Engineer: A loop lysine, set with a threonine between two cysteines, marks this site on Methanospirillum rubredoxin.

The target is: MQIWSIRFGSFITPGDRYSDMAAWVCTKCGYVYDERFGDPEHGIVAGTLFEKIPDTWVCPRCKAAKPFFAKKKV

The starting antibody Fv is: VH: EVQLVESGGGLVRPGRSLRLSCTVSGFTLSDYYMSWVRQAPGKGLEWISFIRTKENGGTKEYAASVKGRFTISRDDSKNIAYLQMNSLKTEDTAVYYCTRIEIEIRRGHGYWYMDVWGQGTTVTVSS VL: DIQMTQSPSSLSASVGDRVTITCRTSQDLWYSYAWYQQKPGKAPKLLIFDVSTLHTGVPSRFSGSGSGTVFTLTISSLQPEDFAAYYCQQYKDMTFTFGQGTRLEIK

Predicted structure:
């Protein structure tokens, strides 16, 4: 087992994929879910794509469900 | 050049229906939320409806003054948004604008605003 | 329901004057509002969003400020083309709301 190559290769920092990650805007209140930073206070680690967030997650600010979020394309 | 062109306005009697069209050019309709705003003669602006993108479920929102009577829709393949207006009342007399809603992020907060407007189409509801 | 109240409802001013239009809201909008200009017979156009951010092509004599429930639009030196109606607009809730408008007329 090569710890360095496997773990470093599978470990992605937010800066490594900045141009590929999106932000998602709550259309009810303007809260921004930025995939680079996640929502750690509610168990969503940095780098989590929005589509991978559990459907039970809600906007931390206004409690709107995921369908109310709009992707900001770059 | 980004353009929105409304059509379908006219003179109708109360209780009748009209369908307004908003033909877009210079951008990809499927990427944008679209909205309708009206202005009665001598009055201010009144937002009446918007429709989300298909990617966001295509869901719709209505002002209380038109809910249940008006239906917003989109045909992304034709680059046209629509407003179906049923059970028209004299109070619906107005210029109807379609608008493009842009999303912007600044300082970690999202903003929605109507960055492009059409020139409007006039609907007159009179007996 | 978010209520928007603009003041004044009309204003007479001369070219070169500095004018301020105020919009008050019934609840804290944070940064979720915009200003629009409408010239007679024409469609509205966006001036300012996010409190103070000028939309592309808007002259620097326009500025916005405010926080909480009170927001202002300022024109630092009026030009002939600035005589128009001005509307504030909120977009925080599920429904958009415009203020009732301010007509800026030439003195």

Analyst: All structures and binding outcomes here are computed, not measured. Numbering is sequential along each chain. Binder residues carry VH or VL, and unlabelled residues are the target's.

Engineer: Does VH E104S make a stronger binder, a weaker one, or no change?

Analyst: Weaker, by prediction. The glutamate only grazes K72, yet the mutant cannot be placed reliably. Losing attraction to that lysine may contribute.

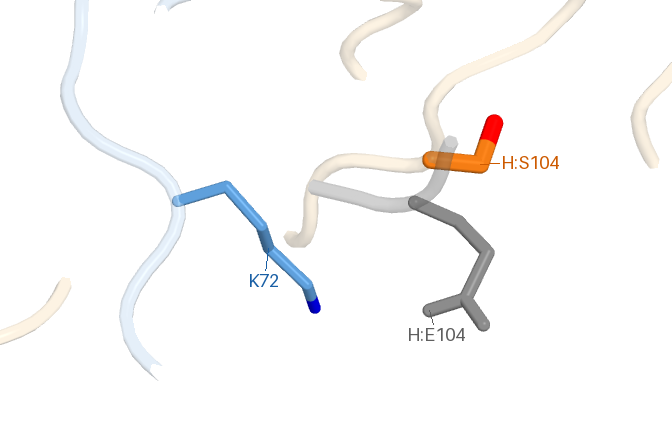
VH E104S near K72, overlaid on the earlier pose, with the old side chain gray, the new orange and the target blue. Here and below, any dashes link polar atoms that lie close in one sampled model; the discussion ignores those that don't recur across predictions.

Engineer: Would VH N56K/I103G/G108Q with VL K92N be preferred over the start?

Analyst: No, the start is predicted to bind better. VH N56 hydrogen-bonds to the F69 backbone and VH I103 covers V25, while the other two contribute little contact. The mutant's placement is uncertain, perhaps for want of those anchors.

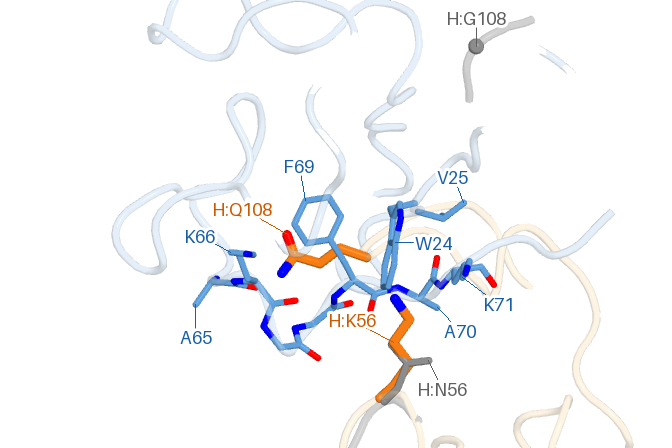
VH N56K/G108Q overlaid on the earlier pose, with V25, F69 and A70.

Engineer: Is binding lower or higher after VH H109Q with VL W30G/S32G/M94N?

Analyst: Lower, as modelled. VH H109 hydrogen-bonds to R61, and VL W30 lies against that arginine. No dependable complex emerges; removing the tryptophan ring is one possible cause.

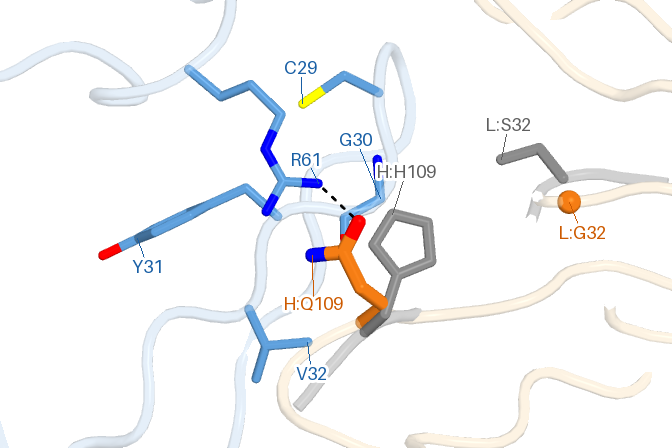
VH H109Q and VL S32G, with C29, G30 and R61.

Engineer: VH Y33S/G108F/G110Y/W112L: good idea or bad for binding?

Analyst: Bad; predicted binding drops. The rings of VH Y33 and VH W112 flank T27, and VH G110 bonds backbone to backbone with G30. The mutant finds no convincing fit, possibly through lost packing and added crowding.

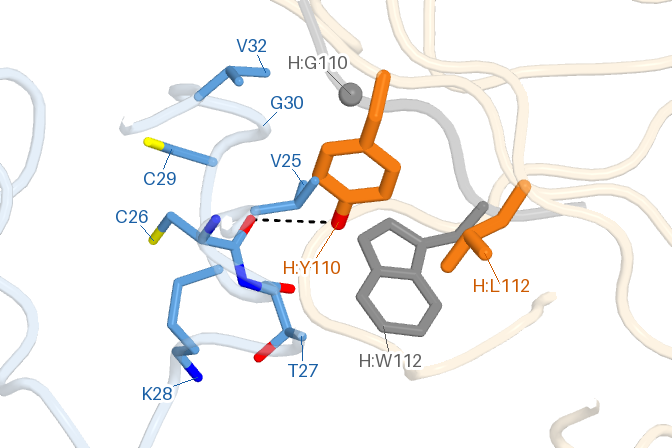
VH G110Y/W112L, with V25, T27 and G30.

Engineer: Is VH I103N with VL D93N favourable?

Analyst: No, it is predicted to be unfavourable, so the start stays. VH I103 rests on V25, while VL D93 skims K28. The new arrangement is unclear, but polar asparagine probably suits valine poorly.

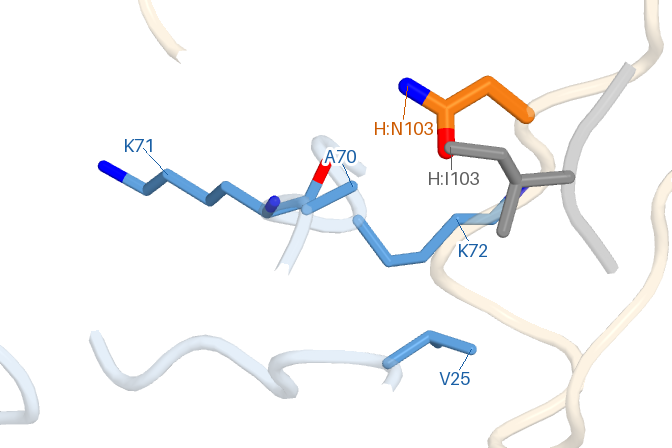
VH I103N overlaid on the earlier pose, near V25 and K72.

Engineer: Sort VH H109Q/W112F: stronger, weaker or unchanged.

Analyst: Stronger in the prediction, and both substitutions carry forward. Glutamine keeps histidine's bond to R61 and adds one to the C29 backbone, plausibly because its amide both accepts and donates. Phenylalanine still covers V25 and T27, and VL Y91 gains a bond to the T27 backbone. Neither substitution earns the credit alone.

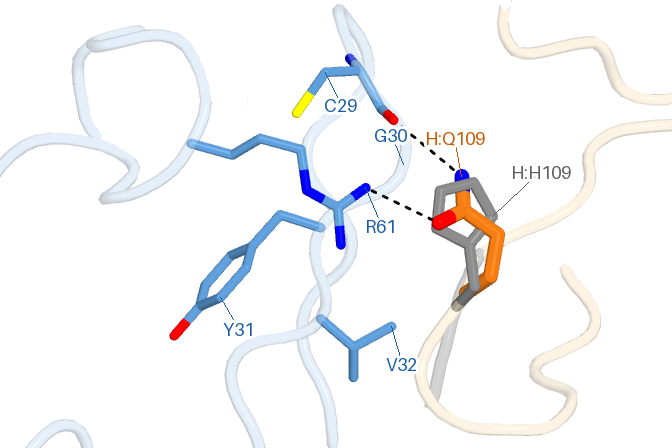
VH H109Q, with C29, G30 and R61.

Engineer: Would VH Y33F/E55A/G57L/E104S be preferred over the best design so far?

Analyst: Yes, it is expected to bind better, and all four are kept. VH L57 reaches P67, a hydrophobic contact glycine lacks, and the ring at VH 33 shifts from A70 to T27. The glutamates' salt bridges to K71 and K72 disappear. VH E104S loses alone on the starting design, so it may merely be tolerated here.

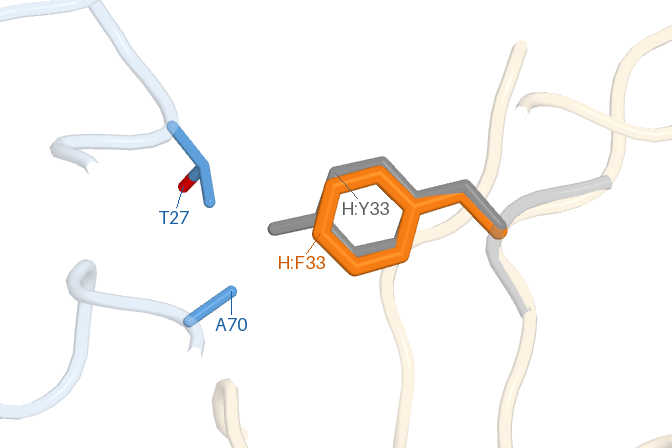
VH Y33F near T27 and A70, with the old binder overlaid on the new pose.

Engineer: Is binding lower or higher after VL M94S?

Analyst: Much higher, by prediction, and the serine stays. Methionine only brushes T27 and K28, whereas serine makes a backbone-to-backbone hydrogen bond with K28. A small side chain probably lets the main chains approach.

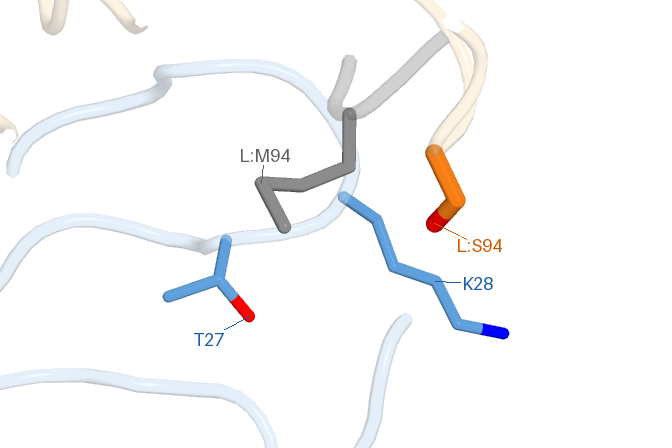
VL M94S near T27 and K28, with the old binder overlaid on the new pose.

Engineer: VH A55P/N56T/T59S with VL S94R: good idea or bad?

Analyst: Bad; modelled binding falls sharply. Threonine at VH 56 touches P67 and F69 without asparagine's bonds to their backbones, and VH 59 leaves F68. VL R94 loses the backbone bond and puts a positive charge beside K28, which likely repels it.

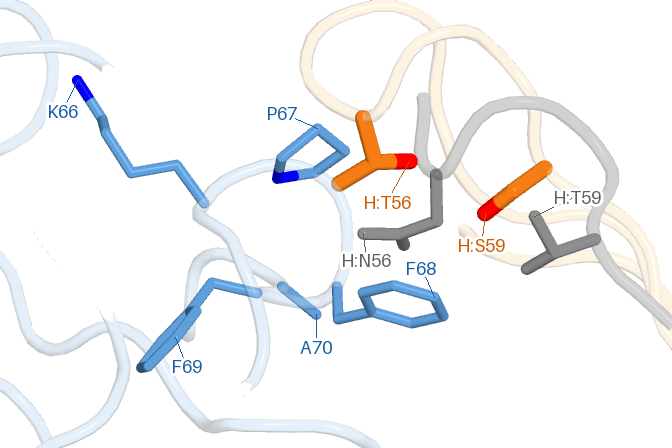
VH N56T/T59S, with P67, F68 and F69.

Engineer: Is VH T59L/G108D/G110A with VL Y91Q a favourable change?

Analyst: No, it is computed to be strongly unfavourable. It alters VH T59 against F68, VH G110 at G30 and VL Y91 at T27. Without a trustworthy mutant structure, the cause stays open.

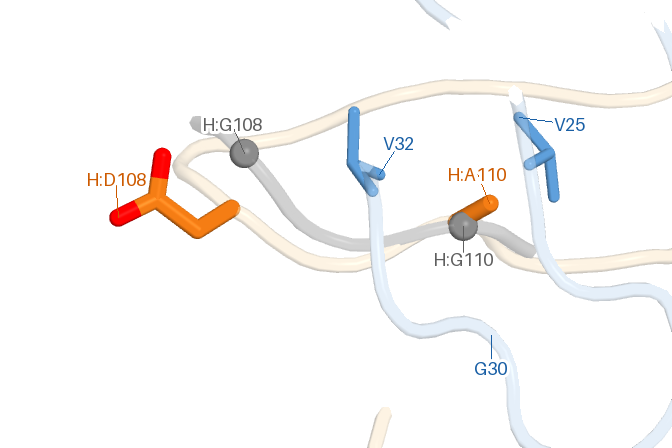
VH G108D/G110A, with V25, G30 and V32.

Engineer: Where does VL S94Y fall: stronger, weaker or no change?

Analyst: Far weaker, as predicted. Tyrosine leans on K28, but the backbone bond is gone, as is VL W30's contact with R61. This lone substitution suggests that bulk fits badly here.

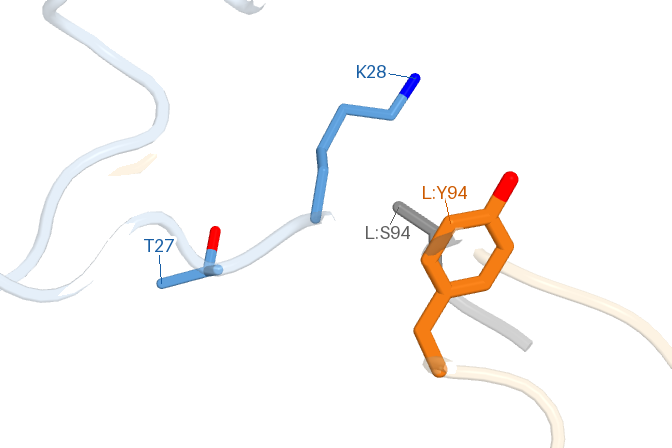
VL S94Y, with T27 and K28.

Engineer: Would VH I105T/G110T beat the best design so far?

Analyst: No, its predicted binding is far weaker. VH I105 spans V25, V32 and K72, whereas the smaller, more polar threonine reaches only K72. VH T110 still bonds to the G30 backbone, but VH Q109 loses its bond to R61. Uncovering the valines may be part of the cost.

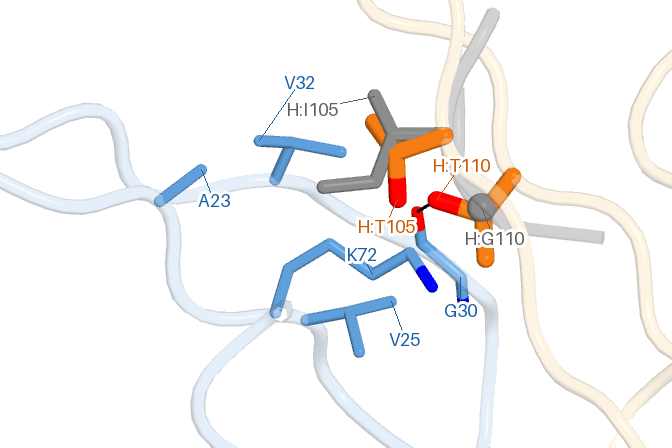
VH I105T/G110T, with V25, G30, V32 and K72.

Engineer: Is binding lower or higher with VH A55M/G110A?

Analyst: Lower, in the model. Methionine hardly reaches P67, like the alanine it replaces. VH A110 keeps the G30 bond and adds contact with V25 and G30, so the contacts do not explain the loss.

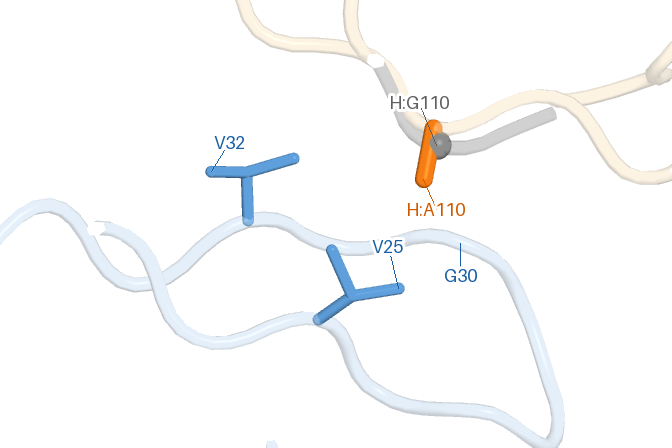
VH G110A, with V25, G30 and V32.

Engineer: VL Y91H/K92H: good idea or bad?

Analyst: Bad; expected affinity drops steeply. VL Y91 lies against T27 and bonds to its backbone, while VL K92 grazes K28. Neither histidine holds a contact, suggesting that tyrosine's reach and hydroxyl matter.

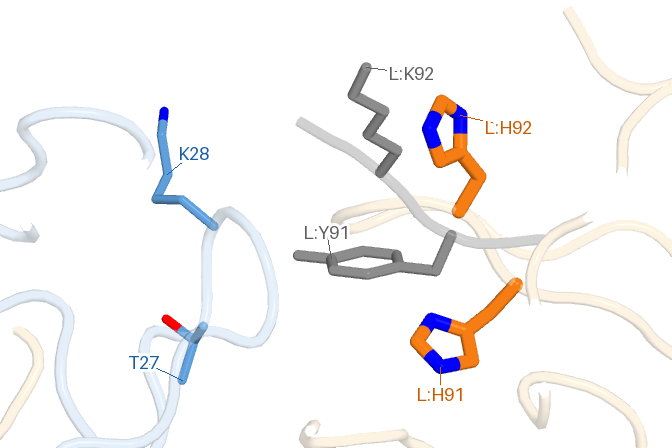
VL Y91H/K92H, with T27 and K28.

Engineer: Is VH T59H/E102F with VL Y91Q/D93G favourable?

Analyst: No, the prediction is strongly unfavourable. VH H59 retains the F68 contact, but VL Q91 lets go of T27, and VL G93 lacks aspartate's backbone bond to K28. A looser hold on that loop is a plausible cause.

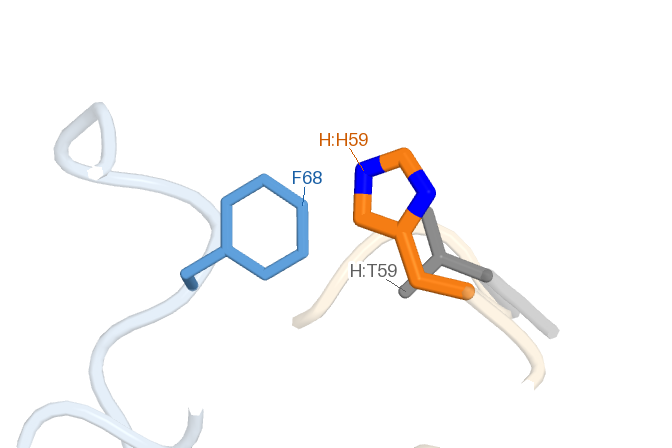
VH T59H beside F68.

Engineer: Sort VH T59I with VL S94D: stronger, weaker or unchanged.

Analyst: Far weaker, as computed. Aspartate gains a salt bridge to K28 but loses serine's backbone bond. Isoleucine scarcely meets F68, and VH R52 loses its bond to the T27 backbone. Charge pairing apparently cannot make up the difference.

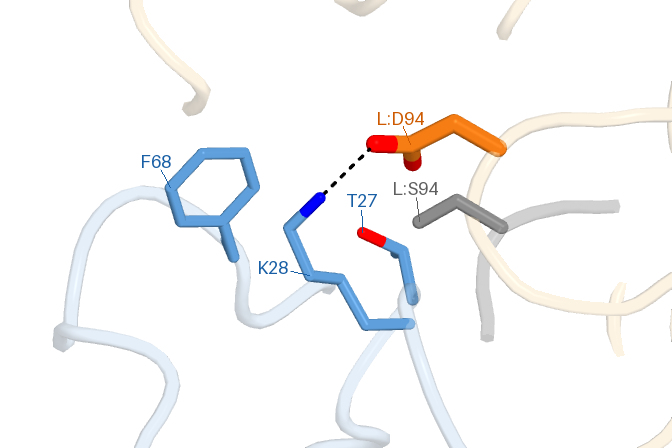
VL S94D, with T27, K28 and F68.

Engineer: Which design is best overall?

Analyst: The one carrying VH Y33F/E55A/G57L/E104S/H109Q/W112F and VL M94S. It is predicted to bind far better than the start, with a confidently modelled interface.

Its sequence is: VH: EVQLVESGGGLVRPGRSLRLSCTVSGFTLSDYFMSWVRQAPGKGLEWISFIRTKANLGTKEYAASVKGRFTISRDDSKNIAYLQMNSLKTEDTAVYYCTRIEISIRRGQGYFYMDVWGQGTTVTVSS VL: DIQMTQSPSSLSASVGDRVTITCRTSQDLWYSYAWYQQKPGKAPKLLIFDVSTLHTGVPSRFSGSGSGTVFTLTISSLQPEDFAAYYCQQYKDSTFTFGQGTRLEIK

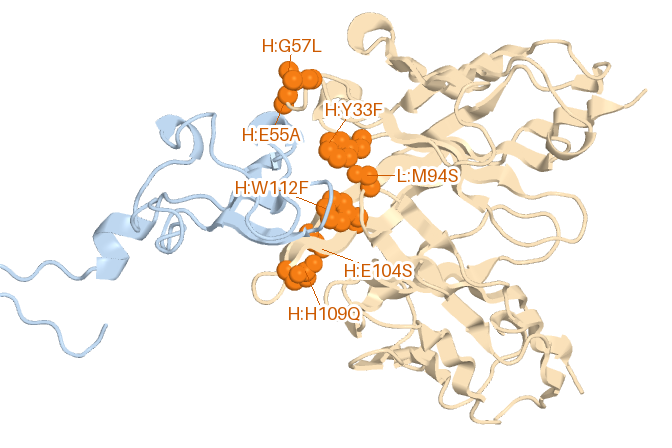
The final complex, with the target pale blue, the binder pale orange and side chains that differ from the start as orange spheres.

Engineer: What does this target want from a binder?

Analyst: The predictions favour hydrogen bonds to its exposed backbone: VH R52 and VL Y91 to T27, VL D93 and VL S94 to K28, VH G110 to G30, and VH N56 to P67 and F69. The clearest single preference is for small serine at VL 94.

Around those bonds, they favour hydrophobic cover: isoleucines at VH 103 and VH 105 over V25, phenylalanines at VH 33 and VH 112 around T27, and VH L57 on P67. VH T59 meets F68, while the VH Q109 amide and VL W30 ring engage R61.

They argue against bulk at VL 94, and probably against charge there. Every mutant replacing VH G110, VH T59, VL Y91 or either isoleucine also loses, though always with other substitutions present, so those cautions are less certain.